The target was a type II toxin-antitoxin system RelE/ParE family toxin from Chitinophagaceae.

Target sequence: MEKEIVWTKQAEADFWDIVTYLKECWPPEVLTRFEKALLVKTQLLQKQPSIGFKSHKHSRFRKTFVTKYYAIIYTVKKEQLVILRVVHVRMK

Starting nanobody, numbered sequentially along its chain: QVQLVESGGGLVQAGGSLRLSCAASGRGFVIRRMGWFRQAPGKEREFVAVVNPVISRTDYAHSVKGRFTISRDNAKNTVYLQMNSLKPEDTAVYYCAVKVADEGGTASDYWGQGTQVTVSS

Predicted starting complex, target first:
């Protein structure tokens, strides 16, 4: 049974910040690829909410990659999948 | 190219309900917004409702809040407008509209041909 996708206000703000950054700093197709990847991942999570990685110590939060540069942080509730953040993945 | 197919219009008595649908077909695009506008005779086209499918955000014109509900079927690239408690003032041609981006990032707007909704007293 598919869960309802719900975005927190912070997750929506994260999304728009990323959109602004990608529009300002990258060719237009980069934004389109990010949007496509995000849509595909959220649709997959509706069907398979457990595919994200879970912290072994801390929380009921899960994290899954959207692209190699971005991930979503989400939690799974009885009727909903709640997207909490969209974050940049930094590599050192 | 995006092709839009609208359906669900018709004649209904005041207080009644109708459900409009708009299916977007084609390949090589991301839909950024899908929604509905309407145009009554002698009036300018006005916004009714929109959804951003990526983040599932919906917005409505004040005149339809609480009576109309926009929804989307992710698998079918289809948007629906459930119209309840219809009033004669809702009589108009209803147009589906989509804003898309292709794989190269080019944004385009597409409009349906419109479907007539007539609400009689």
């Amino acid at each position: 049974m598919e869960k309802e996708i719900v975005w927190t206000k912070q997750a929506e703000a994260d999304f728009w910040d990323i959109v602004t950054y990608l529009k300002e700093c990258w060719p237009p197709e980069v934004l389109t690829r990010f949007e496509k990847a995000l849509l595909v991942k959220t649709q997959l999570l509706q069907k398979q909410p457990s595919i994200g990685f879970k912290s072994h110590k801390h929380s009921r939060f899960r994290k899954t990659f959207v692209t190699k540069y971005y991930a979503i942080i989400y939690t799974v509730k009885k009727e909903q999948l709640v997207i909490l953040r969209v974050v940049h993945v930094r590599m050192k | 190219q995006v092709q839009l197919v609208e359906s669900g219009g018709g004649l209904v008595q005041a207080g009644g309900s109708l459900r409009l649908s708009c299916a977007a077909s084609g390949r090589g695009f991301v839909i950024r917004r899908m929604g509905w506008f309407r145009q009554a005779p002698g009036k300018e086209r006005e916004f009714v409702a929109v959804v951003n499918p990526v983040i599932s955000r919906t917005d409505y014109a004040h005149s339809v809040k609480g009576r109309f509900t926009i929804s989307r079927d992710n698998a079918k690239n289809t948007v629906y407008l459930q119209m309840n408690s219809l009033k004669p003032e809702d009589t108009a041609v209803y147009y589906c509209a989509v804003k898309v981006a292709d794989e190269g990032g080019t944004a385009s707007d597409y409009w349906g041909q419109g479907t007539q909704v007539t609400v009689s007293s």

All structures and effects on binding were computed rather than measured.

## Candidate 1

The starting nanobody, the first template, received R32H, D102L and G105W. In CDR1, R32 had formed a salt bridge with target E35. In CDR3, D102 had made a backbone hydrogen bond to target T32, and G105 had grazed target P28, E29 and T32.

Scored against the target, this variant showed a large loss in predicted affinity. No reliable bound structure emerged, so the three effects could not be separated.

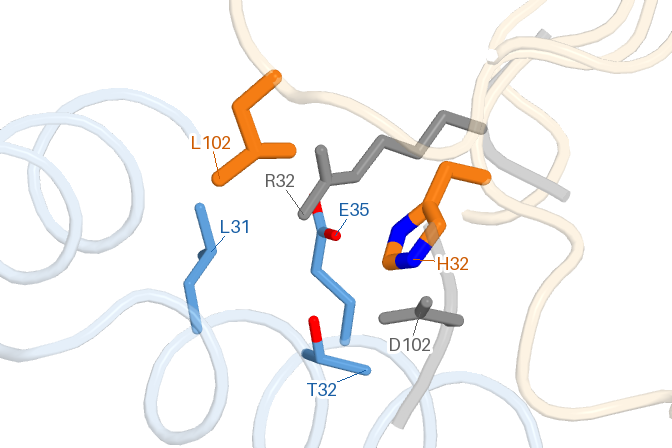
R32H and D102L near target L31, T32 and E35, with old side chains in gray, new ones in orange and target residues in blue. The close-ups each come from a single predicted structure, whose polar contacts are dashed; the text counts only contacts that most of the models share.

## Candidate 2

The mutations were I55L, A101R and G104N. In CDR2, I55 had rested against target W7, E12, F15 and W16. In CDR3, A101 had brushed target T32, and G104 target P28 and E29.

Predicted binding went down sharply, and the nanobody could not be placed with confidence. Leucine branches differently from isoleucine and may have fitted the aromatic patch less well, although either enlarged CDR3 residue could also have been responsible.

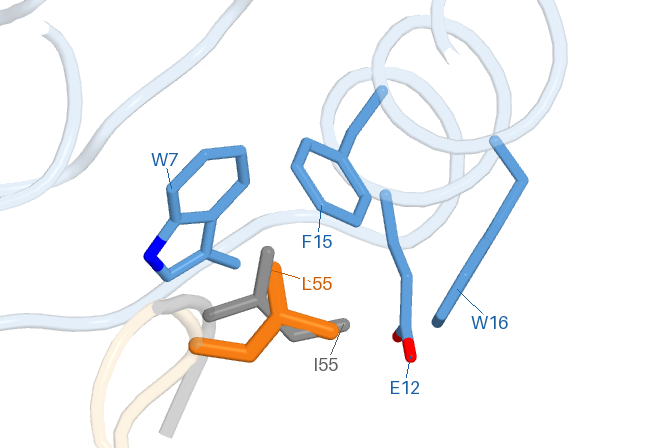
I55L beside target W7, E12, F15 and W16.

## Candidate 3

This candidate combined V30I, A101V and G104D. In CDR1, V30 had lain against target T32 and K36, while A101 and G104 had only skimmed the target.

Modelled binding deteriorated, and the position of the nanobody became uncertain. All three side chains grew, so crowding was possible. The aspartate may also have been repelled by target E29.

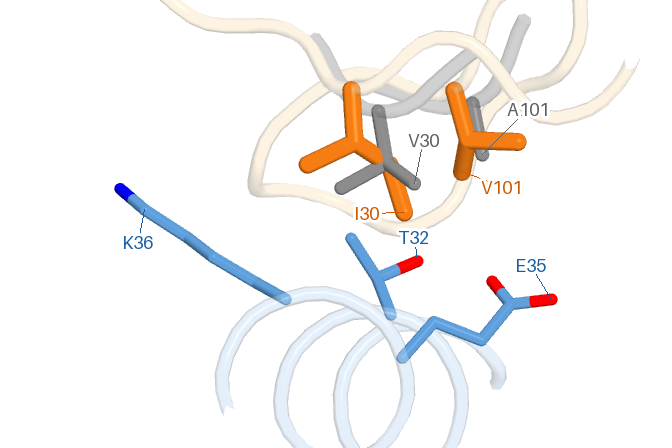
V30I and A101V near target T32, E35 and K36.

## Candidate 4

V30H, V54Y and G105T altered all three loops. V30 had contacted target T32 and K36, V54 in CDR2 had sat against target F15 and L38, and G105 had lain near target P28, E29 and T32.

The prediction flagged affinity as far lower, with no dependable complex. Two compact valines had become rings, which might not have fitted against the target helices, but no mutation was isolated.

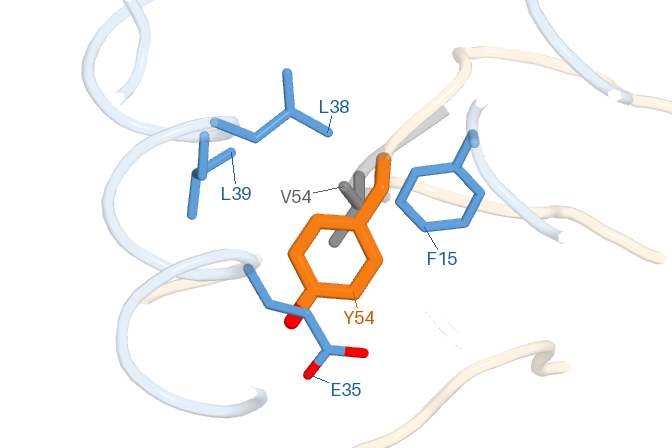
V54Y among target F15, E35, L38 and L39.

## Candidate 5

G105A added a single methyl group to CDR3, where the glycine had made only faint contact with target P28, E29 and T32.

The variant scored a large loss in predicted affinity and had no trustworthy binding mode. Such faint contacts did not explain the result. Glycine permits backbone angles that other residues disfavor, so the loop may have needed it to hold its shape.

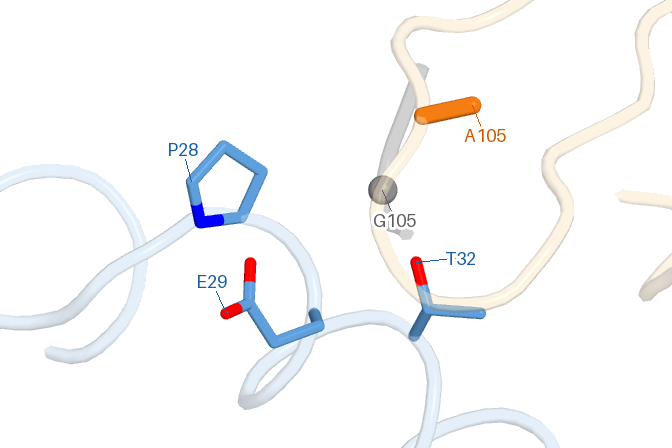
G105A near target P28, E29 and T32.

## Candidate 6

V54T, I55V and R57M all fell in CDR2. V54 had contacted target F15 and L38, I55 had covered target W7, E12, F15 and W16, and R57 had just reached target E12.

Computed binding went far down, and no convincing complex formed. Threonine made one nonpolar contact residue more polar, valine shortened another, and methionine removed a positive charge near a glutamate. Any of these could have contributed.

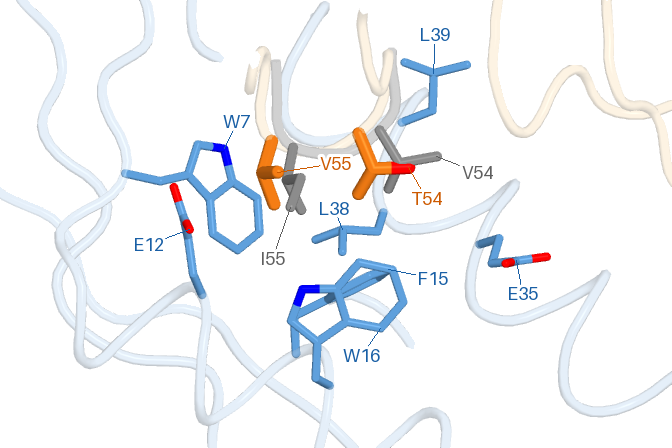
I55V and V54T, overlaid on the template's pose, with target W7, E12, F15, W16, L38 and L39.

## Candidate 7

The mutations were I55F, D102Q and G104R. I55 had occupied the target's aromatic patch, D102 had made its backbone hydrogen bond to target T32, and G104 had grazed target P28 and E29.

Predicted binding deteriorated greatly, leaving the arrangement of the two proteins unresolved. An aromatic patch need not welcome another ring, and phenylalanine may have been too bulky, though the CDR3 changes confounded that reading.

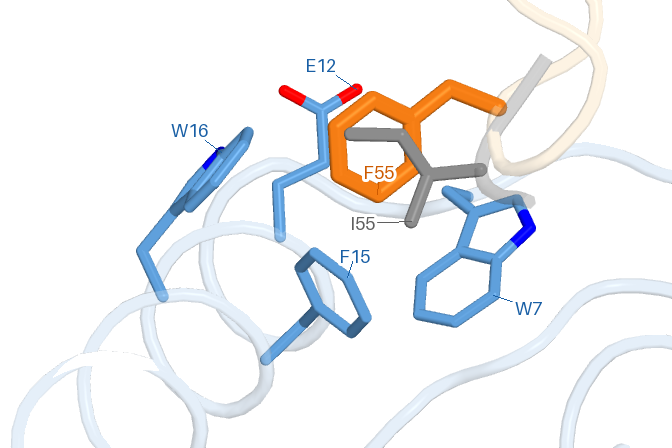
I55F beside target W7, E12, F15 and W16.

## Candidate 8

R32Y, I55V and G104A were introduced together. R32 had paired with target E35, I55 had leaned on target W7, E12, F15 and W16, and G104 had lightly touched target P28 and E29.

Expected affinity was flagged as sharply reduced, and no credible placement was found. The bulky ring, the shorter side chain at 55 and the loss of a flexible glycine were all possible causes.

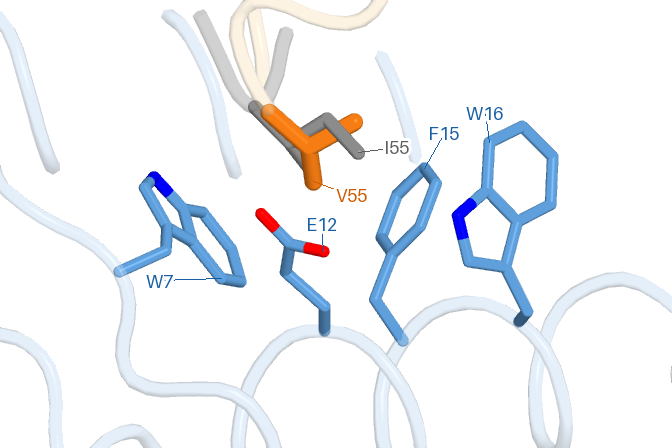
I55V with target W7, E12, F15 and W16.

## Candidate 9

This candidate carried I55A, R57N and D102F. I55 and, marginally, R57 had met the target around E12 and its aromatic neighbors, while D102 had hydrogen-bonded to target T32 through the backbone.

Against the target, the variant showed a large loss in computed affinity, without a reliable structure. Alanine would have left much of the aromatic patch uncovered, a plausible but unisolated cause.

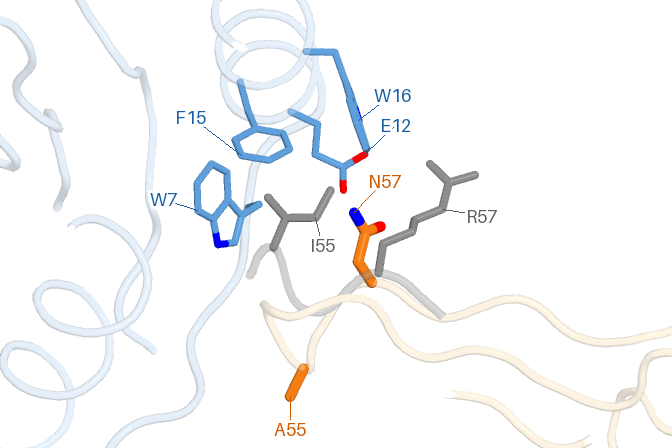
I55A and R57N, overlaid on the template's pose, near target W7, E12, F15 and W16.

## Candidate 10

P53I and V54I in CDR2 were combined with E103D in CDR3. P53 had scarcely reached target L39, V54 had contacted target F15 and L38, and E103 had brushed target E29 and T32.

Predicted binding went up greatly, and this candidate became the template. I53 settled against target L39, I54 spanned target F15, L38 and L39, and D103 formed a salt bridge with target K36. Framework residue N74 lost its contact with target Q43. Fuller coverage of the nonpolar surface and the new charge pair probably outweighed that loss, but the credit belonged to the three mutations jointly.

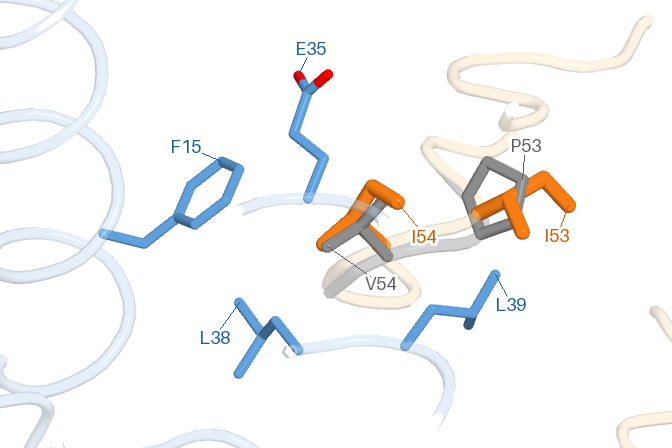
V54I and P53I with target F15, E35, L38 and L39.

## Candidate 11

The new template received F29Y, V30D and G105M. In CDR1, F29 had grazed target K36, and V30 had rested on target E35 and K36. G105 had remained close to target P28, E29 and T32.

Modelled binding deteriorated severely, and the complex was poorly defined. The aspartate may have been repelled by target E35, and losing G105 had already been costly by itself in candidate 5.

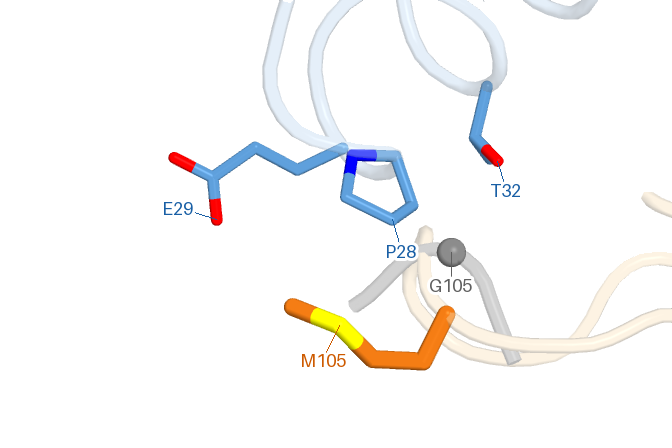
G105M near target P28, E29 and T32.

## Candidate 12

R32S, R57K and D103Y changed three residues that formed salt bridges in the template, with target E35, E12 and K36 respectively.

The prediction flagged a steep fall in affinity and gave no secure placement. Serine and tyrosine could not form salt bridges, and lysine kept its charge with a shorter reach. Which change mattered most remained unknown.

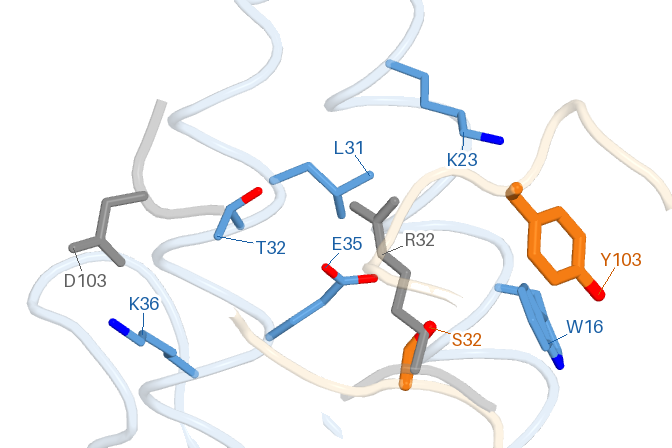
D103Y and R32S, overlaid on the template's pose, with target L31, T32, E35 and K36.

## Candidate 13

G105D was made alone, at the glycine bordering target P28, E29 and T32.

This variant scored a large loss in expected affinity, with no dependable bound structure. Repulsion from target E29 was possible, but neutral alanine had also been costly in the earlier template. A need for glycine's small size or backbone freedom fitted both results better.

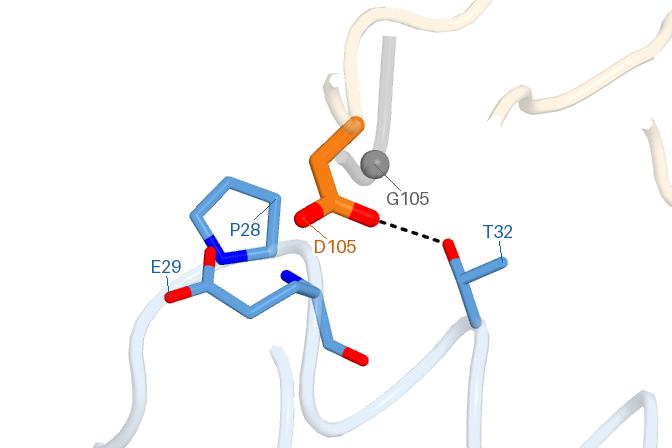
G105D near target P28, E29 and T32.

## Candidate 14

The mutations were G28A, V30A and D102R. In CDR1, G28 had skimmed target K36, and V30 had contacted target E35 and K36. D102 had kept its backbone hydrogen bond to target T32.

Computed binding went down heavily, and the nanobody's position was again in doubt. Trimming V30 may have removed useful contact, while the other two mutations could have reshaped their loops.

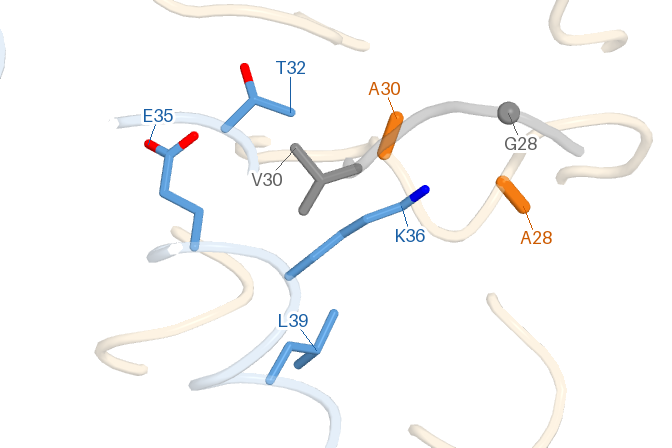
V30A and G28A, overlaid on the template's pose, near target T32, E35, K36 and L39.

## Candidate 15

R32L was the only mutation. The arginine had both lain against target E35 and formed a salt bridge with it.

Predicted binding improved, and this candidate became the template. The nanobody shifted on the target. L32 stayed against target E35, while the binder's R33 took over the salt bridge. I54 gained contact with target E35 and R57 with target E12, whereas V30 lost its contact with target E35 and I55 with target E12.

The charge at position 32 was evidently dispensable, probably because a neighbor could supply it. Leucine may have suited the nonpolar stem of the glutamate better than histidine, tyrosine or serine, though those had been tried only alongside other mutations.

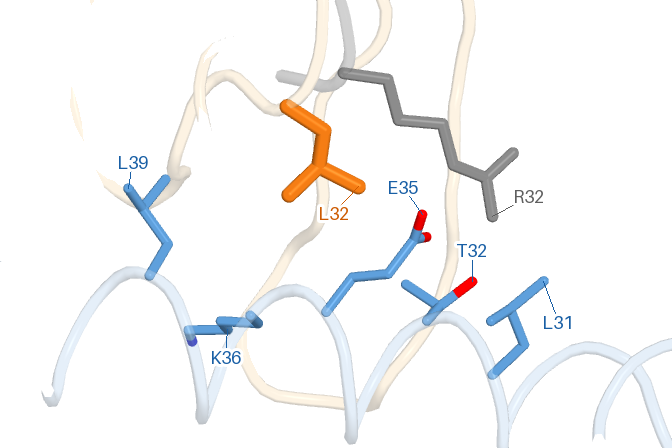
R32L with target L31, T32, E35, K36 and L39.

## Candidate 16

N52Q, I53L and I55D were made in CDR2. N52 had brushed target F15 and W16, I53 had rested on target L39, and I55 had covered target W7, F15 and W16.

Modelled affinity was flagged as much lower. Q52 gained contact with target W16, but L53 hardly reached target L39. D55 touched target W7 and hydrogen-bonded to target W16, yet lost target F15 and brought its negative charge close to target E12. Nearby, I54 gained contacts with target W7 and L39, and R57 exchanged its packing against target E12 for target W16. Charge repulsion and poorer nonpolar contact at 53 and 55 probably outweighed the additions.

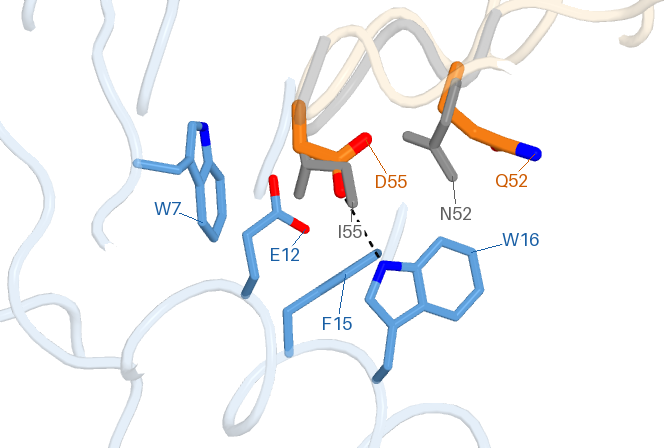
I55D and N52Q with target W7, E12, F15 and W16.

## Candidate 17

I54F alone replaced the isoleucine that had sat among target F15, E35 and L38.

The variant scored a large loss in predicted affinity, and no reliable complex was obtained. The site probably accommodated a branched aliphatic side chain but not a ring, consistent with the loss in the candidate containing V54Y.

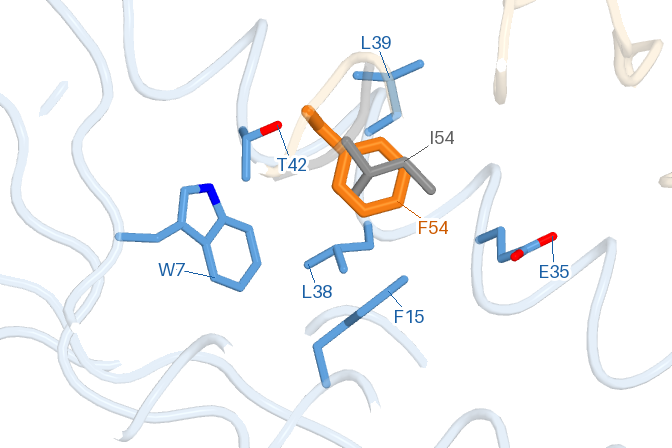
I54F among target W7, F15, E35, L38, L39 and T42.

## What the target wanted

The best design was candidate 15, carrying R32L, P53I, V54I and E103D. It was predicted to bind far better than the starting nanobody, although its modelled interface was only moderately confident.

Final sequence: QVQLVESGGGLVQAGGSLRLSCAASGRGFVILRMGWFRQAPGKEREFVAVVNIIISRTDYAHSVKGRFTISRDNAKNTVYLQMNSLKPEDTAVYYCAVKVADDGGTASDYWGQGTQVTVSS

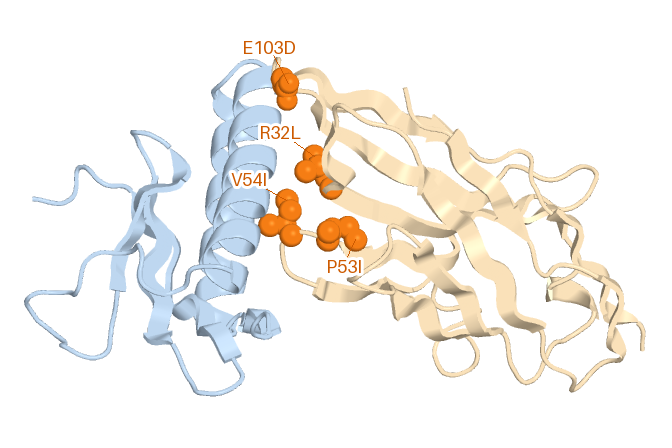
The final complex, with the target in pale blue, the binder in pale orange and side chains that differ from the start as orange spheres.

The predictions favored a branched, nonpolar core in CDR2: I53 against target L39, I54 against target F15, E35 and L38, and I55 against target W7, F15 and W16. In CDR1, they favored leucine over arginine at 32, beside target E35, with V30 retained against target K36 and L39.

Complementary charges surrounded this core, with binder R33, R57 and D103 pairing with target E35, E12 and K36 respectively. CDR3 also placed A101 against target K36 and A107 against target T32, and G104 made a backbone hydrogen bond to the target's own R33.

The clearest things to avoid, each shown by a single mutation, were phenylalanine at 54 and replacing glycine at 105. The predictions also argued against an acidic residue at 55, near target E12, and against replacing V30, I55, D102 or G104, though that evidence came only from combined mutations.